Researcher: The binder covers a target surface made of a helix and the strands and loops beside it. The target is a putative restriction endonuclease domain-containing protein from Cyanobacteriota.

Target sequence: MVQSSNQRLTVEEFLALPVGDIKYELIDGQAVPKYKNDEMSPKFFHGATTGALFIILSIWAEKKGRVVVEWAIKLTRNQQDWMPIPDLTYVSYNCLAADWLQDEACPVAPELVIEIISPGQTFGDMAEKATDYLKAGVLRVWVVDTKARTITVFAPASLPITYRHHQVMTDDLLPELEITPNTIFQRAGLNS

Starting binder, a 64-residue minibinder: QDFDFGNFSDDERRALYAAADDIYDEHGGDAEINQLVASFMIAVYTGDPEKAAKYYRLLKRALQ

Backbone model:
């Protein structure tokens, strides 16, 4: 479903659009499909990796925060409303209190968002989106490349770091999380 | 061949990104190459010509 005019959508107008099979993000006043081509749903590599990450992160995040899939976030990009839908989100209970119980988009910039490259998307697309997430207050962006079997971590005021194979992804933001790209992709069923 | 890093038109940004994405795709997750490509892309996207030139030169050296 796309807007019926050239007018810019407000957040309220965007959220009022009829729900269909296509997921939309709000950017520059426009409802833009999240996935390119004829996508109503992700393919196997994307879905399996999403599932693997959800399990790993949800176990780690017990009593720390929420891990949510396909959750829209209320952010700002170039001083305009931006409603992206990252593949996964981690938001701590310090950032969004544990008793918050609204069936709404995430009202805060989460600590971590994860984007898994889908067919039709480029690494450049993801580097731009990661830059926008960090400017909006997100503290870490993981860009997952299921073909290369890599994870690139974007963080404020530091160079991006690409992890592969058995390299441990150490991050002070995610204390005690012990994962490698191989751990993730093995659980996803991509390494066997 | 020299890019004009002092002014990034939409056409120049698009061409730089296409070249950088080709390098990324060719090198299959090499960590040094990916860091330099990502850093270059960020610099181009944010309009930082000094950093773009720096990472472009480092990337060319890494590809030799």
């Amino acid at each position: 479903m796309v807007q019926s005019s050239n007018q810019r959508l407000t957040v309220e107008e965007f959220l009022a659009l009829p729900v269909g099979d296509i997921k939309y993000e709000l950017i520059d006043g426009q409802a833009v499909p999240k996935y390119k081509n004829d996508e109503m749903s992700p393919k196997f590599f994307h879905g399996a990796t999403t599932g693997a990450l959800f399990i790993i992160l949800s176990i780690w995040a017990e009593k720390k925060g929420r891990v949510v899939v396909e959750w829209a976030i209320k952010l700002t990009r170039n001083q305009q409303d931006w409603m992206p839908i990252p593949d996964l989100t981690y938001v701590s209970y310090n950032c969004l209190a544990a008793d918050w119980l609204q069936d709404e988009a995430c009202p805060v910039a989460p600590e971590l968002v994860i984007e898994i490259i889908s067919p039709g998307q480029t690494f450049g697309d993801m580097a731009e989106k990661a830059t926008d997430y960090l400017k909006a207050g997100v503290l870490r962006v993981w860009v997952v490349d299921t073909k290369a079997r890599t994870i690139t971590v974007f963080a404020p005021a530091s160079l991006p770091i690409t992890y592969r194979h058995h390299q441990v992804m150490t991050d002070d933001l995610l204390p005690e999380l012990e994962i490698t790209p191989n751990t993730i992709f093995q659980r996803a069923g991509l390494n066997s | 061949q020299d890019f004009d890093f002092g002014n990034f038109s939409d056409d120049e940004r698009r061409a730089l990104y296409a070249a950088a994405d080709d390098i990324y795709d060719e090198h299959g997750g090499d960590a040094e190459i990916n860091q330099l490509v990502a850093s270059f892309m960020i610099a181009v996207y944010t309009g930082d010509p000094e950093k773009a030139a720096k990472y472009y030169r480092l990337l060319k050296r890494a590809l030799q």

How do they meet?

Modeller: The binder's first two helices lie across target Phe123 and Gly124, and the second also covers Phe154 and Pro160. Every structure and outcome here is computed, not measured. Each candidate is compared with the template, the best design so far.

Researcher: Is Q35S+Y45F predicted to bind more tightly or more loosely than the starting template?

Modeller: Far more loosely. In the binder's second helix, Gln35 packs on target Leu159 and hydrogen-bonds to the Pro160 backbone; serine bonds to Thr162 instead. Phe45 keeps the tyrosine's packing on target Glu128, Thr131 and Asp132 but, lacking a hydroxyl, loses its hydrogen bonds to Arg77 and Asp132. Either mutation could be responsible.

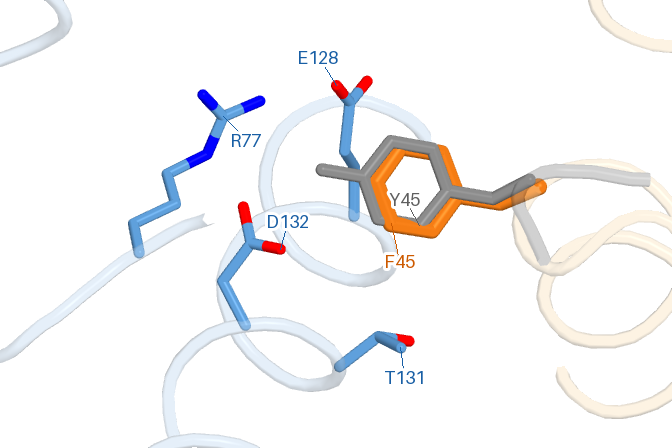
Y45F beside target Arg77, Glu128, Thr131 and Asp132, with the old side chain gray, the new one orange and target residues blue. Throughout, dashed lines are the polar contacts of just the one model drawn; the description keeps to bonds found in a majority of the models.

Researcher: Is S39Y a stronger or weaker binder?

Modeller: Weaker, by prediction. Ser39, in the second helix, only grazes target Leu159 and Pro160. Tyrosine packs on both and hydrogen-bonds to the Pro160 backbone, so the added contacts don't explain the decline.

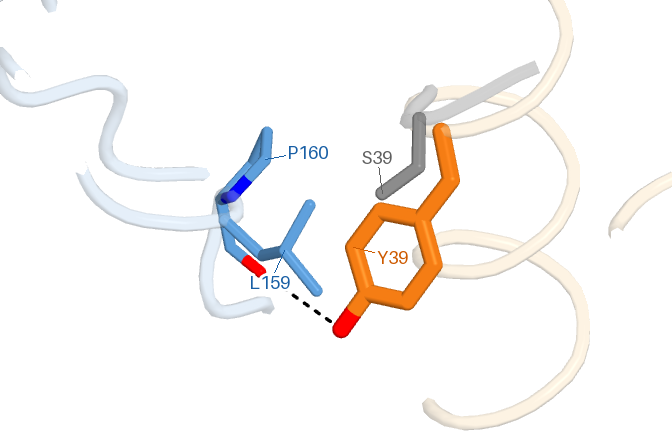
S39Y with target Leu159 and Pro160.

Researcher: Would M41L change binding?

Modeller: Essentially no change is expected. Leucine packs on target Phe123, Gly124 and Ala127 just as methionine does, and binder Tyr17 gains a hydrogen bond to Glu128. Either hydrophobic side chain seems to suit this second-helix position. The template stays.

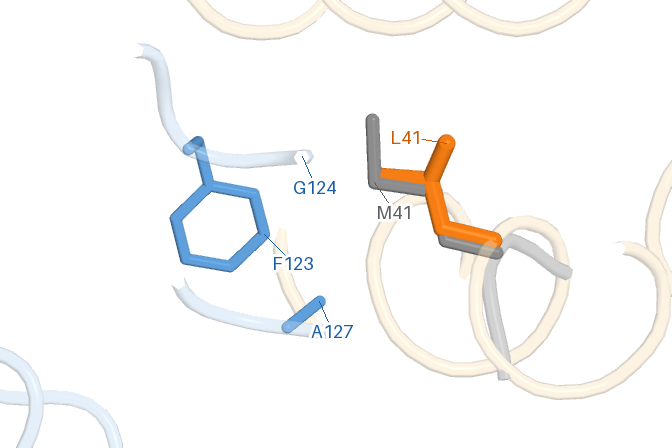
M41L with target Phe123, Gly124 and Ala127.

Researcher: Does A38V+S39K tighten or loosen binding?

Modeller: Predicted binding is far looser, with no reliable placement of the binder. Ala38 normally nestles against target Phe123, Phe154 and Pro160, with Ser39 at the edge. Branched valine may crowd that space, or lysine may be unwelcome beside Leu159 and Pro160; the effects can't be separated.

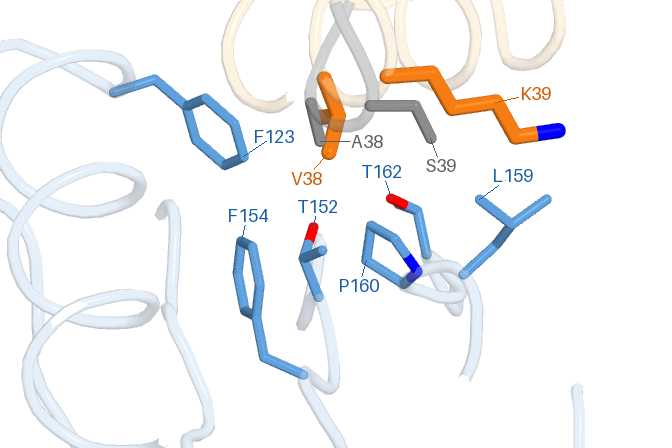
A38V+S39K with target Phe123, Thr152, Phe154, Leu159, Pro160 and Thr162.

Researcher: Is Q35R stronger or weaker?

Modeller: It is modelled as weaker. Arginine only brushes target Leu159, Pro160 and Thr162, giving up glutamine's packing and backbone hydrogen bond. New packing of binder Tyr24 on target Asp145 apparently doesn't compensate.

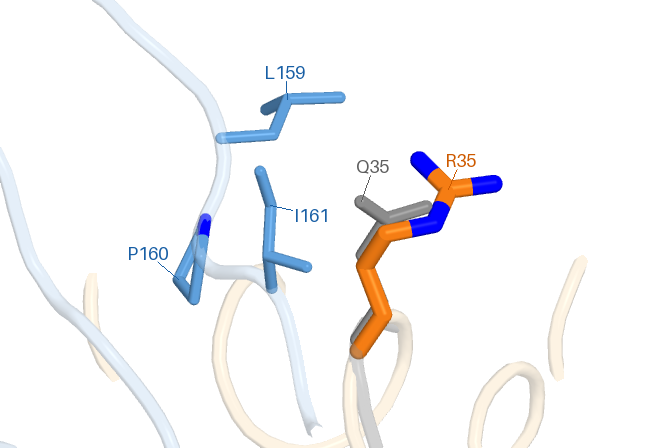
Q35R with target Leu159, Pro160 and Ile161.

Researcher: Would Q35Y bind any differently?

Modeller: Yes, much more weakly in the prediction. The ring hardly reaches target Pro160 and Thr162, and glutamine's contacts are lost again, although binder Tyr17 gains a bond to the Gly124 backbone and Tyr24 packs on Asp145. A slender, neutral amide probably fits this exposed backbone better.

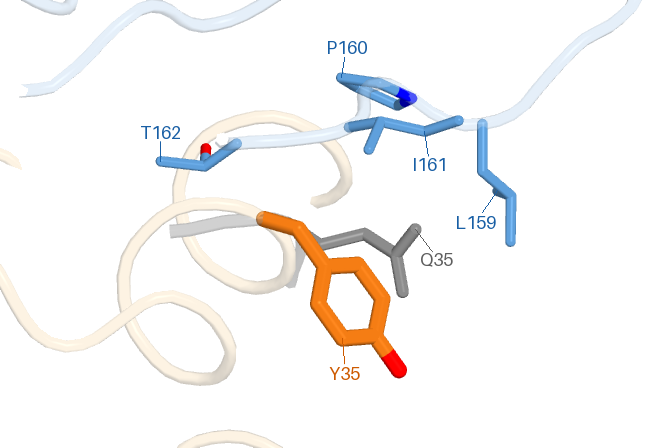
Q35Y with target Leu159, Pro160, Ile161 and Thr162.

Researcher: Does D21N bind more tightly or more loosely?

Modeller: More tightly, as computed, so it becomes the template. In the first helix, asparagine keeps aspartate's packing on target Thr122 and its bond to the Gly124 backbone, but loses the hydrogen bond to Thr122. Elsewhere, binder Tyr17 gains a bond to Glu128, and binder Asn34 one to Thr162. Removing a negative charge near target Asp125 and Glu128 may be what helps.

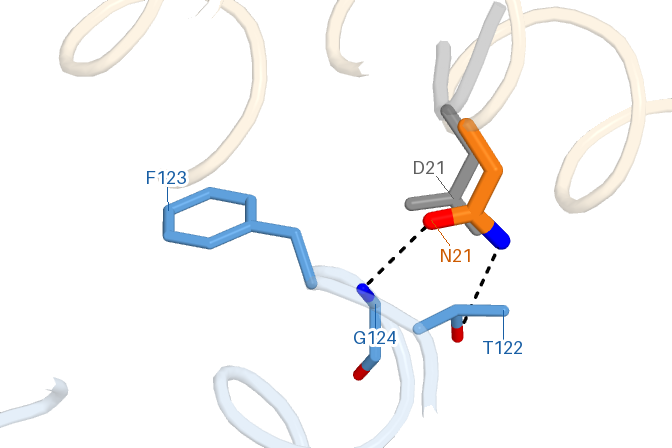
D21N with target Thr122, Phe123 and Gly124.

Researcher: Is R13A+G29L stronger or weaker than that template?

Modeller: Much weaker by prediction, and no dependable pose emerges. Arg13, in the first helix, has no lasting target contact, while Gly29, in the following loop, hydrogen-bonds through its backbone to target Arg164. Leucine might distort that loop, but losing the arginine could matter too.

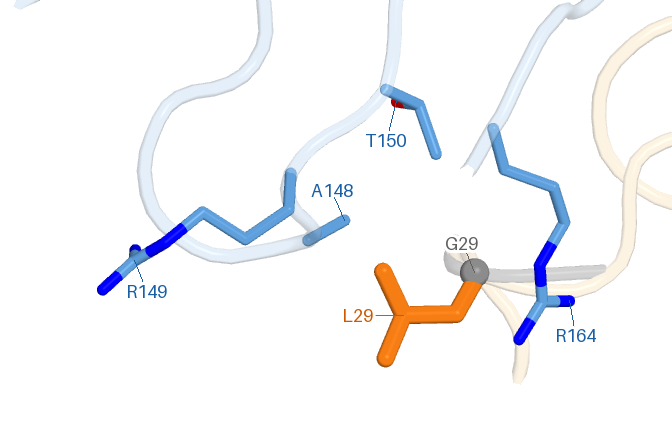
G29L laid onto the earlier design's pose, with target Ala148, Arg149, Thr150 and Arg164.

Researcher: Would D25V+Q35V make a difference?

Modeller: Yes, this candidate is expected to bind far more weakly. Position 25, in the first helix, has no stable target contact as either residue. Val35 only skims target Pro160, and its side chain cannot hydrogen-bond as glutamine's does. That fits the other replacements at 35, though D25V may contribute.

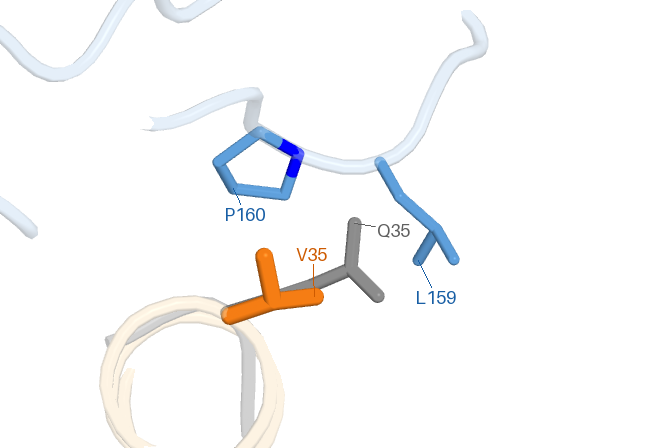
Q35V with target Leu159 and Pro160.

Researcher: Does G28R+M41L bind more tightly or more loosely?

Modeller: More tightly in the model, and both mutations join D21N in the template. Gly28, in the loop, scarcely touches target Ala148 and Thr150. Arginine packs on Asp145, Lys147 and Ala148 and forms a salt bridge with Asp145, despite Lys147's positive charge nearby. Leu41 packs on target Phe123, Gly124 and Ala127, whereas methionine in the preceding template packs only on Gly124.

Binder Tyr17 trades its bond to Glu128 for bonds to Thr122 and Asp125, while Asn34 loses its bond to Thr162 and Gln35 its packing on Leu159. M41L's earlier neutrality hints that arginine helps, but neither mutation is tried alone on this background.

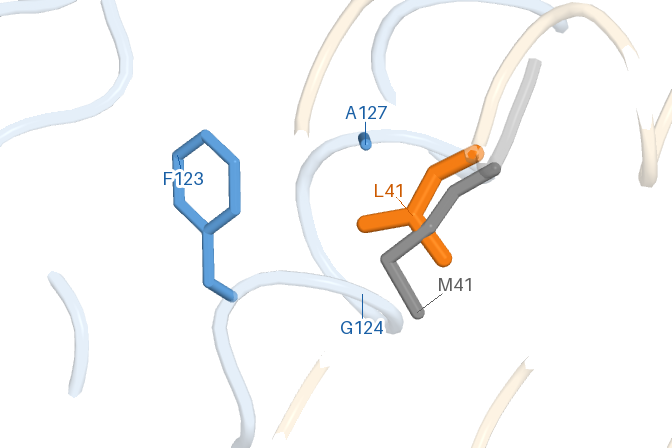
M41L with target Phe123, Gly124 and Ala127.

Researcher: Is P49K stronger or weaker?

Modeller: Neither; it is predicted to be about on par, and is not kept. This third-helix position makes no sustained target contact as proline or lysine.

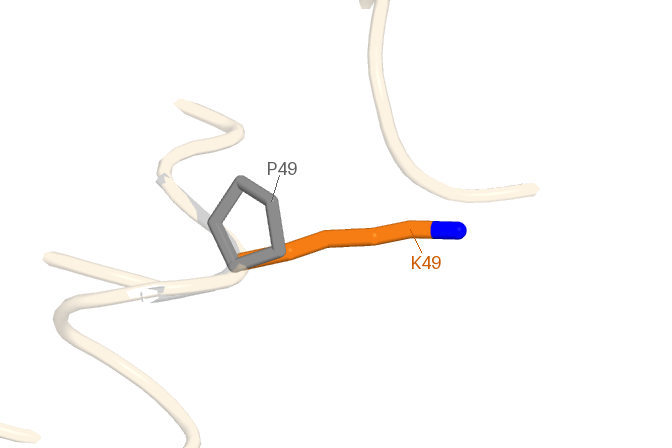
P49K, with no target residue close enough to be drawn.

Researcher: Would R28Y alter binding?

Modeller: Yes, predicted binding weakens. Tyrosine still packs on target Lys147 and Ala148, but loses both the packing and the salt bridge with Asp145. That suggests the charge pairing is worth more than relief from repulsion by Lys147.

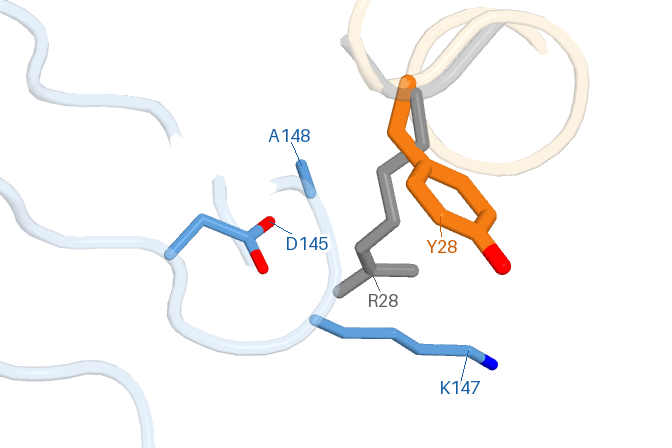
R28Y with target Asp145, Lys147 and Ala148.

Researcher: Is G29E+Y45F tighter or looser?

Modeller: Far looser, as modelled. Glu29 keeps the backbone bond to target Arg164 and adds packing on Ala148. Phe45 loses the bonds to Arg77 and Asp132 and packs only on Ala127 and Glu128, while binder Tyr17 stops packing on Glu128. Both candidates lacking the hydroxyl at 45 fare badly, which makes it a suspect, though each carries another mutation.

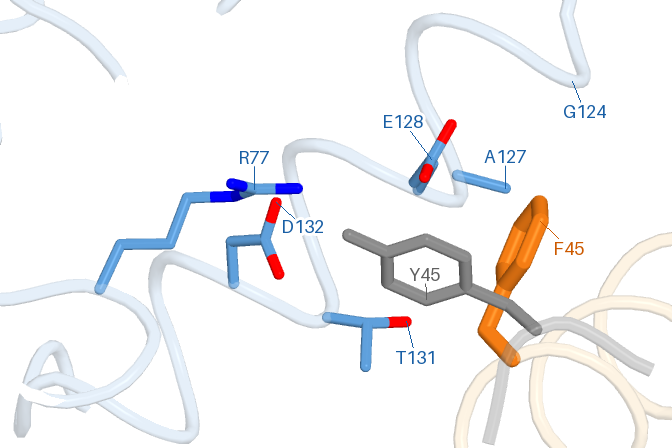
Y45F with target Arg77, Gly124, Ala127, Glu128, Thr131 and Asp132.

Researcher: Is G29E+N34V stronger or weaker?

Modeller: About level in predicted strength, so the template stays. Glu29 again packs on target Ala148 and keeps its backbone bond to Arg164. In the second helix, Val34 retains asparagine's packing on Thr162 and adds Phe123, while binder Arg28 loses its packing on Asp145. Glutamate being tolerated here points toward Y45F in the previous candidate, unless valine masks a cost.

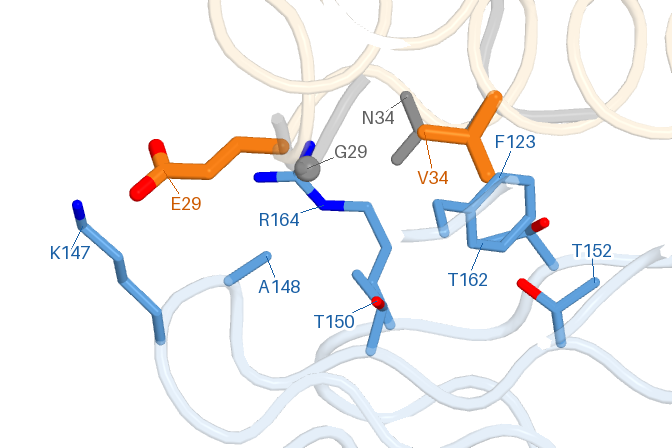
G29E+N34V with target Phe123, Lys147, Ala148, Thr150, Thr152, Thr162 and Arg164.

Researcher: Would A38N bind any differently?

Modeller: Yes, far more weakly, according to the prediction. Alanine's packing on target Phe123, Phe154 and Pro160 disappears, asparagine finds no lasting contact, and the binder shifts. Binder Tyr17 loses its bond to Thr122, Arg28 its packing on Asp145, and Ala31 its packing on Thr162. A larger, polar group probably doesn't fit this snug hydrophobic site.

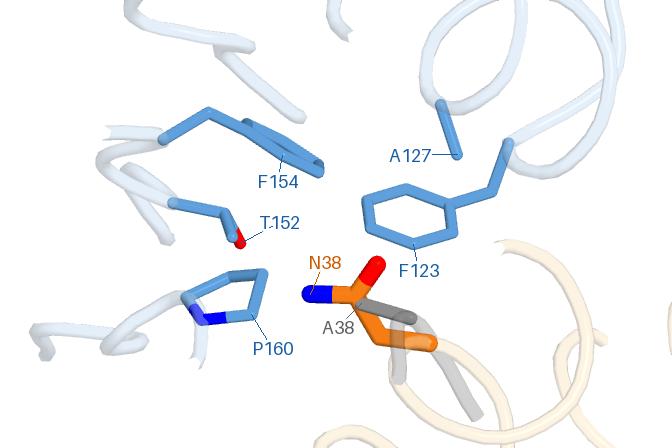
A38N with target Phe123, Ala127, Thr152, Phe154 and Pro160.

Researcher: Which design comes out best?

Modeller: D21N+G28R+M41L, which has a confidently modelled interface and is predicted to bind better than the starting design.

Final sequence: QDFDFGNFSDDERRALYAAANDIYDEHRGDAEINQLVASFLIAVYTGDPEKAAKYYRLLKRALQ

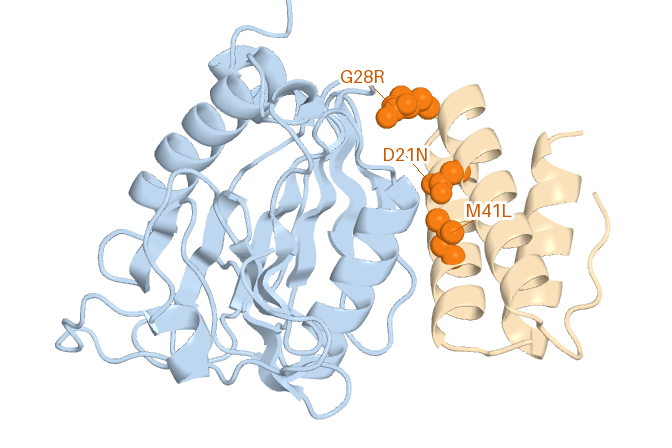
The final complex, target pale blue and binder pale orange, with side chains that differ from the start as orange spheres.

Researcher: What does this target want from a binder?

Modeller: The predictions favor a close-fitting hydrophobic center. Binder Val37, Ala38, Leu41 and Ile42 together cover target Phe123, Phe154 and Pro160, with small alanine preferred at 38 and either leucine or methionine at 41.

Around that center, they favor specific polar partners: neutral asparagine at binder position 21 by the Gly124 backbone, arginine at 28 for Asp145, glutamine at 35 for the backbone from Pro160 to Thr162, and probably tyrosine at 45 for Arg77 and Asp132. Binder Tyr17, Tyr24 and the Gly29 backbone add hydrogen bonds, though the two tyrosines are never varied.

The changes to avoid are a larger or polar residue at 38, tyrosine at 28 or 39, replacing Gln35, and probably removing the hydroxyl of Tyr45.